# Editing a minibinder against a bacterial YbjN domain

A tryptophan on a β-strand is the landmark of this site on a bacterial YbjN domain-containing protein. Around it lie hydrophobic side chains, several glutamates and a strand edge available for backbone pairing. Our 93-residue minibinder approaches with its first helix and its own strands. The structures and effects described here are a structural model's predictions, plausible but untested by experiment.

Target sequence: MITDFLHKCGDTDKEFVSENEWWVVSGSVKVQIFLTNMEENAELVVAANLFPYPEQNAEVNAYVLKLNGTLKLKGVSFGIRNQHLILSYIRPVQGLDPGELEWIIASIAVIADEYDDFLIEKFKL

Starting binder: NRAEERRLALILLIMRLLLEIANRHAREHGDPDATVDVYLRPRDDPDAPWERRSFRAVDENLIEEAEAFVRDYAARHSGADAMSYPLRLPRRQ

A model of the two together, with the target as the first chain:
């Protein structure tokens, strides 16, 4: 089990100010978990920042859009959020079990690890 | 308060799922001395100090004890904010 913990204060990231936010470290990847609302129809969001992306790059955008369409990302999608290129997965909270949650976290961590340095190097980011 | 009860139930559900993952990993493959920390703060007092409690990840009663901590805190403080948990899945994979 982890001996360090995710920072809970002092971070200016907007996700940190959400009152229903969890952080998990999987390998070298920091994974955020949060809910879209606090109602019965809540959806779980599992996300990881890949790298800062303050200025959009058309070549990168086109490349990751193609990756999203390949059906090889196990339901995980590339996106842009809070000036970062991210990976995310969203599903209803209803019926979620621990094995499924672990699989989602691992999938994001594996894909993030696979593409982080690759995209930076390929596109000189 | 029904809205408060719903909020607490969702917080406990997600916490339970994460703790079940951590407990299974620790019992099967992890460090027997690994810990999981739970941090709580009253929702209506953002300047309140965080109350922290550590649990052994391998403890067979981990989830029951952590849930009891959260429920007791909520009863004392009329609702608790959701926390960041220091949780790391084993890297052996």
């Amino acid at each position: 089990m982890i001996t360090d913990f995710l920072h809970k204060c002092g971070d200016t990231d907007k996700e940190f100010v959400s009152e229903n936010e969890w952080w998990v470290v999987s390998g070298s990847v920091k994974v955020q978990i949060f809910l879209t609302n606090m109602e019965e129809n809540a959806e779980l969001v599992v996300a990881a920042n890949l790298f800062p992306y303050p200025e959009q790059n058309a070549e990168v955008n086109a490349y990751v859009l193609k990756l999203n369409g390949t059906l090889k990302l196990k339901g995980v999608s590339f996106g842009i959020r809070n000036q970062h290129l991210i990976l995310s997965y969203i599903r209803p909270v209803q019926g979620l079990d621990p094995g499924e949650l672990e699989w989602i976290i691992a999938s994001i961590a594996v894909i993030a690890d696979e593409y982080d340095d690759f995209l930076i190097e390929k596109f000189k980011l | 308060n029904r809205a408060e009860e719903r909020r607490l139930a969702l917080i406990l559900l997600i916490m339970r799922l994460l703790l079940e993952i951590a407990n299974r990993h620790a019992r099967e493959h992890g460090d027997p001395d690994a810990t999981v920390d739970v941090y709580l703060r009253p929702r209506d007092d953002p300047d309140a100090p965080w109350e922290r409690r550590s649990f052994r990840a391998v403890d067979e009663n981990l989830i029951e004890e952590a849930e009891a901590f959260v429920r007791d805190y909520a009863a004392r403080h009329s609702g608790a904010d959701a926390m960041s948990y220091p949780l790391r899945l084993p890297r052996r994979q």

The binder's helix runs from the target's Met38 and Glu39, past that tryptophan, Trp22, to Pro98, Leu101 and Glu102. Further along, binder Leu87 and Leu89 form backbone hydrogen bonds with target Val25. Each trial edits the baseline, meaning the best binder so far.

## Trial 1: I21H and D81H

Once I21H and D81H are introduced, the binder is predicted to bind far more weakly. Binder Ile21 lies against the target's Pro98, Leu101 and Glu102, whereas histidine keeps only Glu102. His81 removes a negative charge beside target Glu19, which ought to help, but the pose shifts and binder Arg6 loses its salt bridge to Glu39. I suspect the lost hydrophobic contact, though the edits are not separated.

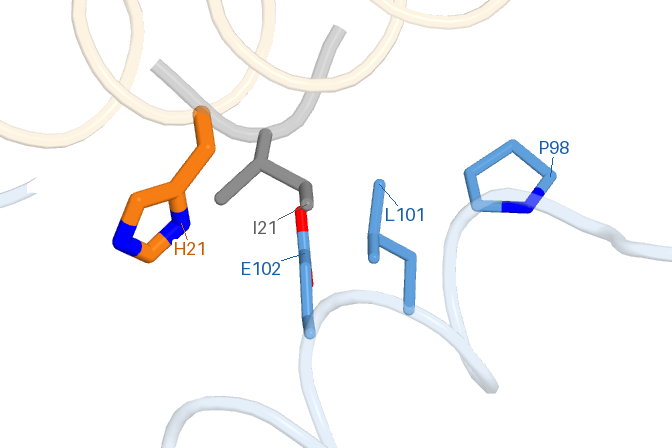
I21H beside target Pro98, Leu101 and Glu102, with the old side chain gray, the new one orange and target residues blue. The close-ups each come from a single predicted structure, whose polar contacts are dashed; only those that persist from model to model count as bonds in the text.

## Trial 2: L17V, E20Q and R88S

Predicted consequence of L17V, E20Q and R88S: weakened binding. Binder Leu17 spans target Leu96, Asp97, Pro98 and Leu101; the shorter valine loses Asp97 and probably fills this patch less well. Gln20 meets Pro98 as the glutamate does. Ser88 trades arginine's glancing contacts for a hydrogen bond to the backbone of target His7, without rescuing the shifted complex.

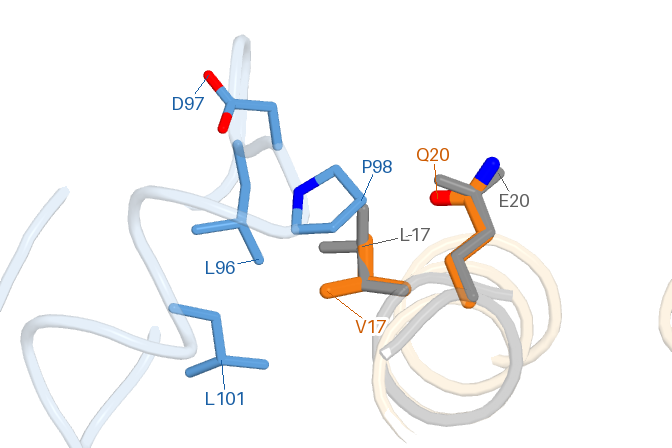
L17V and E20Q near target Leu96, Asp97, Pro98 and Leu101, with the old binder laid onto the new pose.

## Trial 3: L17M

L17M versus the baseline: stronger in the prediction, so it is carried forward. Methionine touches the same target residues as leucine, while the pose shifts and binder Glu20 eases away from Pro98. A flexible hydrophobic chain may settle better here, but the contacts alone do not explain the gain.

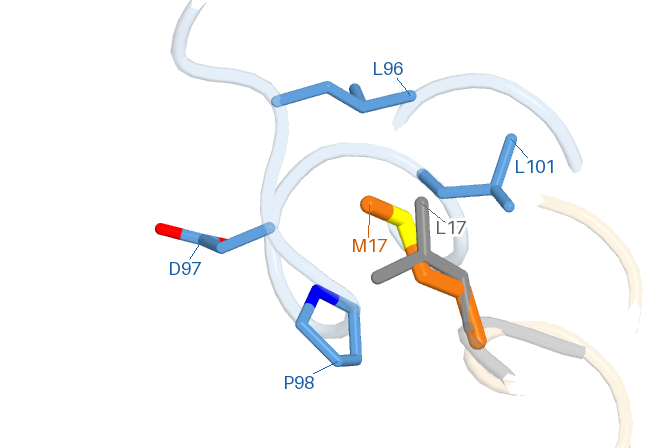
L17M with target Leu96, Asp97, Pro98 and Leu101.

## Trial 4: M15Y, I21H and Y85V

With M15Y, I21H and Y85V introduced, the modelled binding becomes far weaker. Tyr15 makes fuller contact with target Trp22 than methionine does, and Val85 gives up tyrosine's light touch on His7 and Trp23. His21 hydrogen-bonds to target Glu102, but loses Leu101, and binder His25 loses its own bond to Glu102. Both large setbacks share I21H, suggesting that this position needs a hydrophobic side chain.

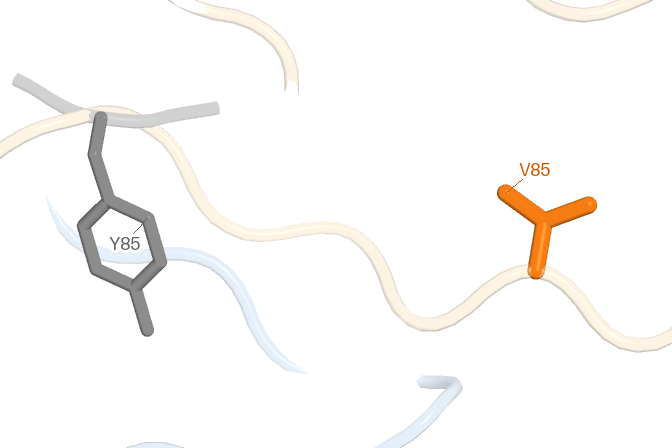
Y85V, with the old binder laid onto the new pose and no target residue close enough to draw.

## Trial 5: M15Y, E20Q and R43Y

The expected consequence of M15Y, E20Q and R43Y is weakened binding. Tyr15 again leans on target Trp22, and position 20 only grazes Pro98 either way. Tyr43 keeps arginine's contact with target Glu19 but lacks its complementary charge. The bond from binder His25 to Glu102 disappears again, so the tyrosine at 15 may be disturbing the helix's seating.

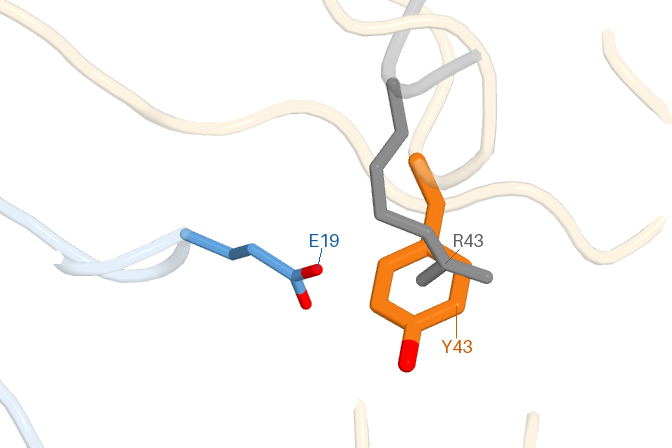
R43Y beside target Glu19.

## Trial 6: L13K and M83R

Against the baseline, L13K with M83R is computed to be about equivalent, and neither is kept. Lys13 rests on target Val93, which leucine only brushes. Arg83 replaces methionine's faint contacts around target Ser18, Glu21 and Trp22 with a salt bridge to Glu21. That looks attractive, but an exposed ion pair may barely repay the water it displaces.

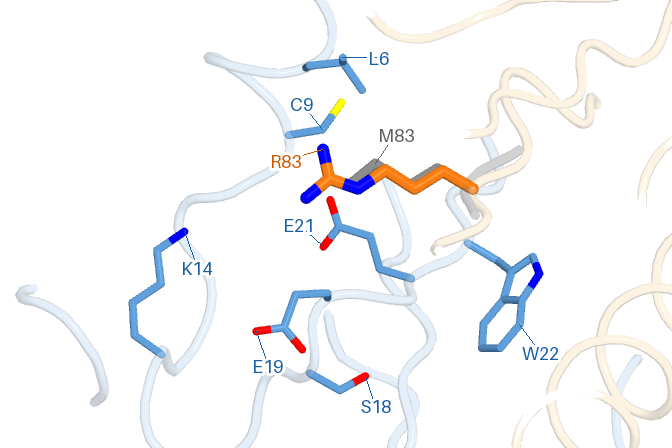
M83R among target residues including Ser18, Glu19, Glu21 and Trp22.

## Trial 7: D81V and S84M

Once D81V and S84M are in place, the binder is predicted to be tighter, and both enter the baseline. Valine lies against target Glu19 without aspartate's repelling charge. Met84 retains serine's contact with Trp22 and adds backbone hydrogen bonds to target Glu21 and Trp23. As the pose shifts, binder Ala82 also pairs with Glu21, and Met83 settles against Glu21 and Trp23. The likely benefit is a longer shared β-sheet, for which neither edit can take sole credit.

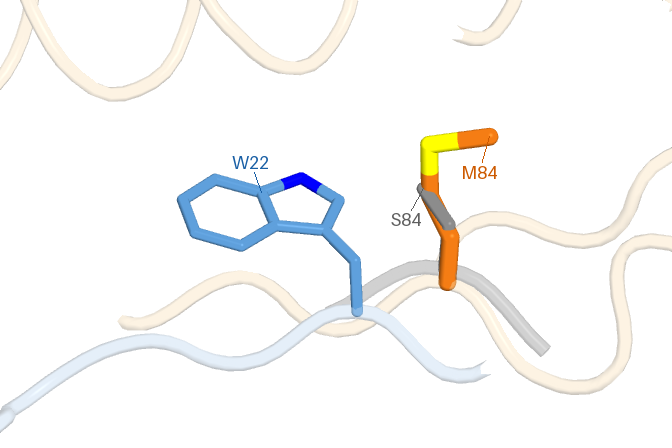
S84M beside target Trp22.

## Trial 8: L13R and M84P

Consequence of L13R and M84P in the model: weakened binding. Arg13 improves on leucine's slight contact, hydrogen-bonding to the backbone of target Val93 and Leu96. Pro84, however, loses methionine's hold on the target, and the backbone bonds from binder Ala82 to Glu21 and binder Leu87 to Trp23 go too. Proline has no amide hydrogen to donate, so it plausibly breaks the strand pairing.

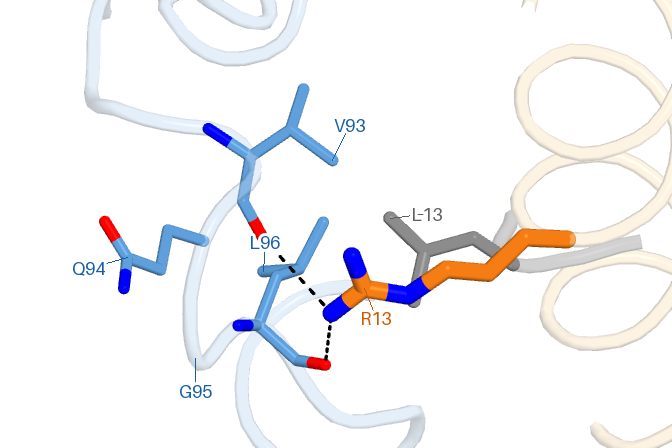
L13R near target Val93, Gln94, Gly95 and Leu96.

## Trial 9: M17L, M83R and Y85R

M17L, M83R and Y85R versus the baseline: predicted stronger, and all are adopted. The restored Leu17 keeps methionine's partners. Arg83 leaves methionine's place against target Glu21 and Trp23 to hydrogen-bond with the backbone of Ser18, Glu19 and Glu21. Arg85 abandons tyrosine's contacts with target Phe5 and Trp23, while binder Pro86 moves onto Trp23.

Arginine suits a loop of backbone carbonyls and acidic side chains. Its different role from trial 6 may reflect the repositioned strand, although the accompanying edits could also account for the gain.

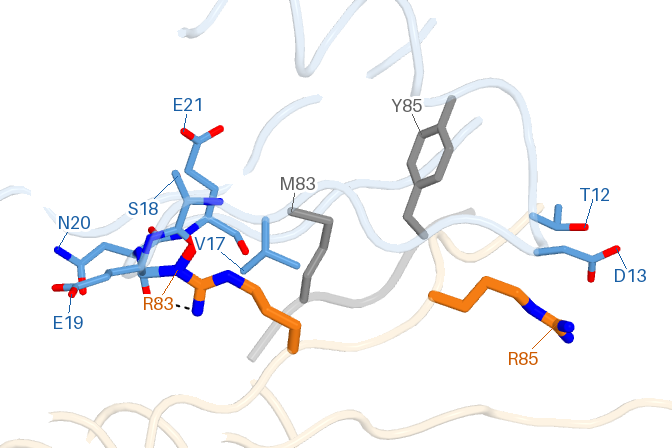
M83R and Y85R, with target residues including Ser18, Glu19, Asn20 and Glu21.

## Trial 10: I14V, S78P and P86R

Introducing I14V, S78P and P86R makes the binder weaker in the prediction. Val14 keeps isoleucine's contacts with target Trp22 and Leu35 and adds Leu44. Position 78 has no lasting contact before or after. Arg86 only skims target Trp23, where proline sits firmly. The pose shifts, and binder Arg6, Leu10 and His25 all lose contacts, so the cause is hard to localize.

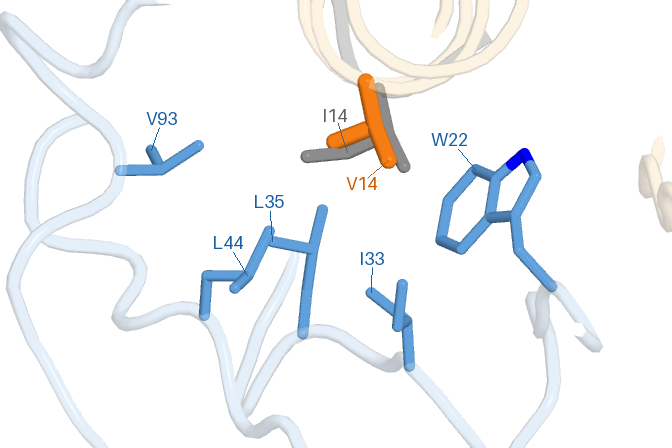
I14V with target Trp22, Ile33, Leu35, Leu44 and Val93.

## Trial 11: S78P, P86R and R88K

Modelled consequence of S78P, P86R and R88K: greatly weakened binding. Pro78 remains off the interface, and Lys88 grazes target Val25 just as arginine does. Arg86 again gives up proline's close fit to Trp23, and binder Arg83 loses its bonds to target Ser18 and Glu19. Those losses suggest a loosened strand, but do not explain why the penalty is so large.

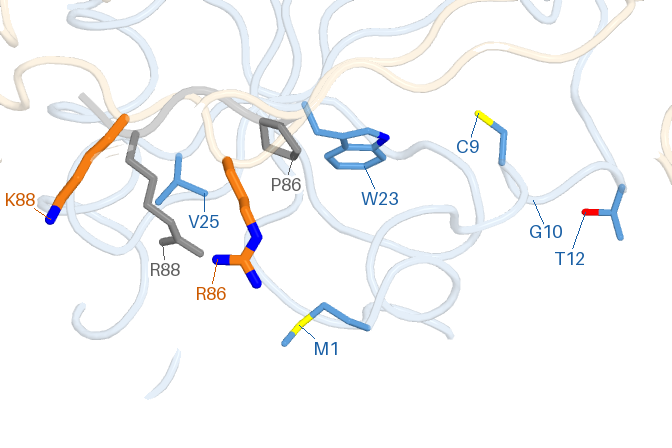
P86R and R88K near target residues including Trp23 and Val25.

## Trial 12: L13K and A82S

Relative to the baseline, L13K with A82S is predicted to be weaker. Lysine, like leucine, contacts target Val93. Ala82 lightly touches Trp22, whereas Ser82 makes a backbone hydrogen bond to target Asn20. Next door, binder Arg83 lets go of Ser18 and Glu19, apparently a poor exchange.

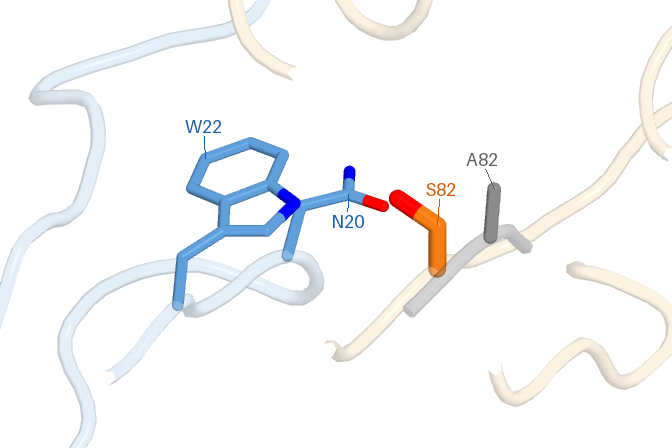
A82S beside target Asn20 and Trp22.

## Trial 13: A82S and P86R

Once A82S and P86R are combined, the expected binding is weaker. Ser82 gains bonds to target Asn20 and Glu21, while Arg86 swaps proline's seat on Trp23 for fleeting contacts with it, Met1 and Ile2. Binder Arg83 again loses its bonds to Ser18 and Glu19, and either edit could be responsible.

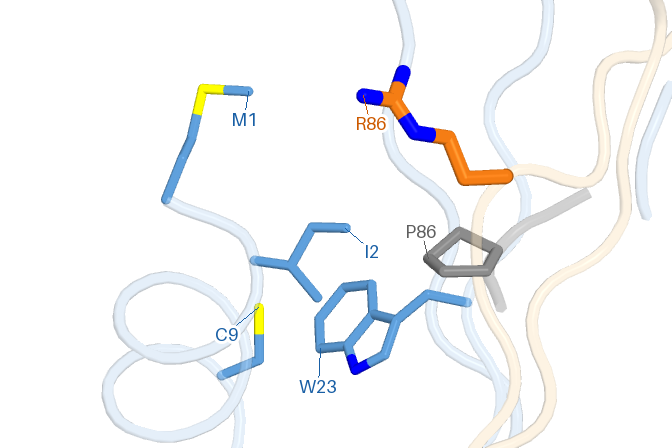
P86R with target Met1, Ile2, Cys9 and Trp23.

## Trial 14: P86R

The predicted consequence of P86R alone is weakened binding. Contact with target Trp23 fades, binder Leu87 loses its backbone bond to that residue, and binder Arg83 loses Ser18. Proline's ring probably both fits the tryptophan and holds the neighboring backbone in shape, which a flexible arginine does poorly.

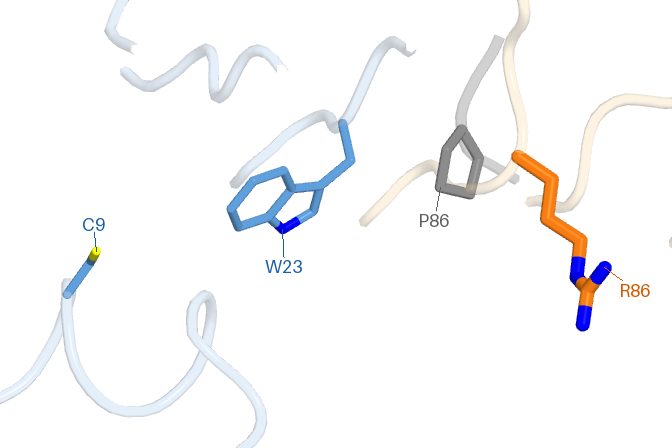
P86R beside target Cys9 and Trp23.

## Trial 15: A82S

A82S alone versus the baseline: weaker, as computed. In place of alanine's light contact, serine hydrogen-bonds to target Asn20, Glu21 and Trp22. Yet the pose shifts and binder Arg83 again releases Ser18 and Glu19. The new bonds seem to come at the expense of a better arrangement next door.

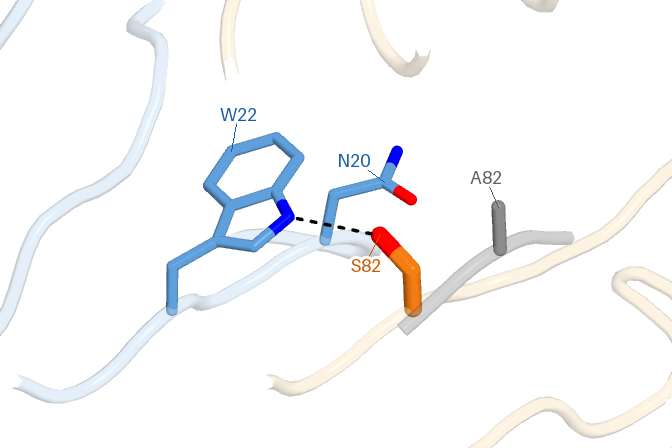
A82S with target Asn20 and Trp22.

## Trial 16: L13K and R88K

With L13K and R88K introduced, the binder is predicted to be neither tighter nor weaker, and the baseline stands. Lys13 preserves the contact with target Val93, presumably through its aliphatic stem, and position 88 still only brushes Val25. Binder Ile14 picks up Leu44 and Val93 without evident benefit.

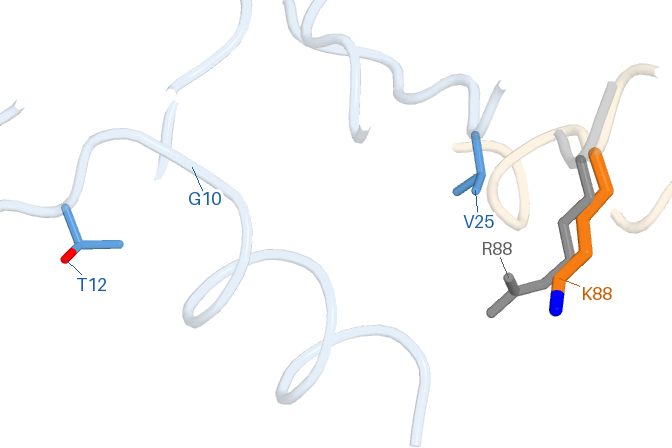
R88K near target Gly10, Thr12 and Val25.

## What this target wants

The best design comes from trial 9 and is predicted to bind far better than the start, with a confidently modelled interface. It carries D81V, M83R, S84M and Y85R, with leucine back at 17.

Final binder: NRAEERRLALILLIMRLLLEIANRHAREHGDPDATVDVYLRPRDDPDAPWERRSFRAVDENLIEEAEAFVRDYAARHSGAVARMRPLRLPRRQ

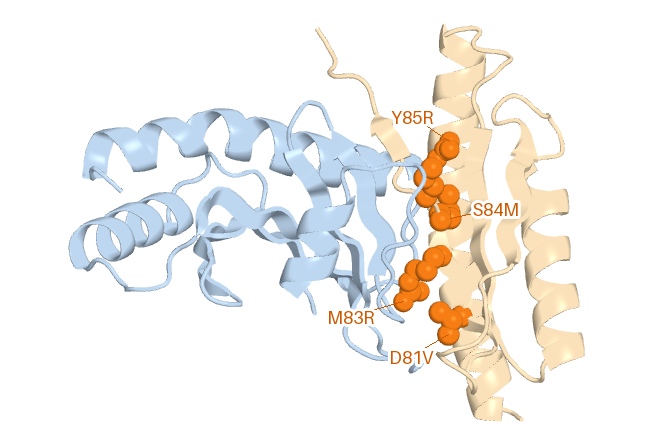
The final complex, with the target pale blue, the binder pale orange and side chains that differ from the start as orange spheres.

The predictions favor a hydrophobic helix face, with binder Leu10, Ile14 and Leu18 covering target Met38, Leu35 and Trp22. Leucine or methionine at 17 and isoleucine at 21 suit the Pro98 and Leu101 patch, while 13 tolerates lysine. Polar side chains secure the margins: binder Arg6 meets Glu39, Arg24 and His25 meet Glu102, and Arg91 meets Asp113.

Along the strand edge, the predictions favor backbone pairing of binder Leu87 and Leu89 with target Trp23 and Val25. They also favor an uncharged valine at 81 beside Glu19, alanine at 82, arginine at 83 to grip the target's loop, and proline at 86 against Trp23.

Serine at 82 and arginine at 86 each weaken predicted binding on their own. Histidine at 21, proline at 84, valine at 17 and tyrosine at 15 also look best avoided, though they appear only alongside other edits.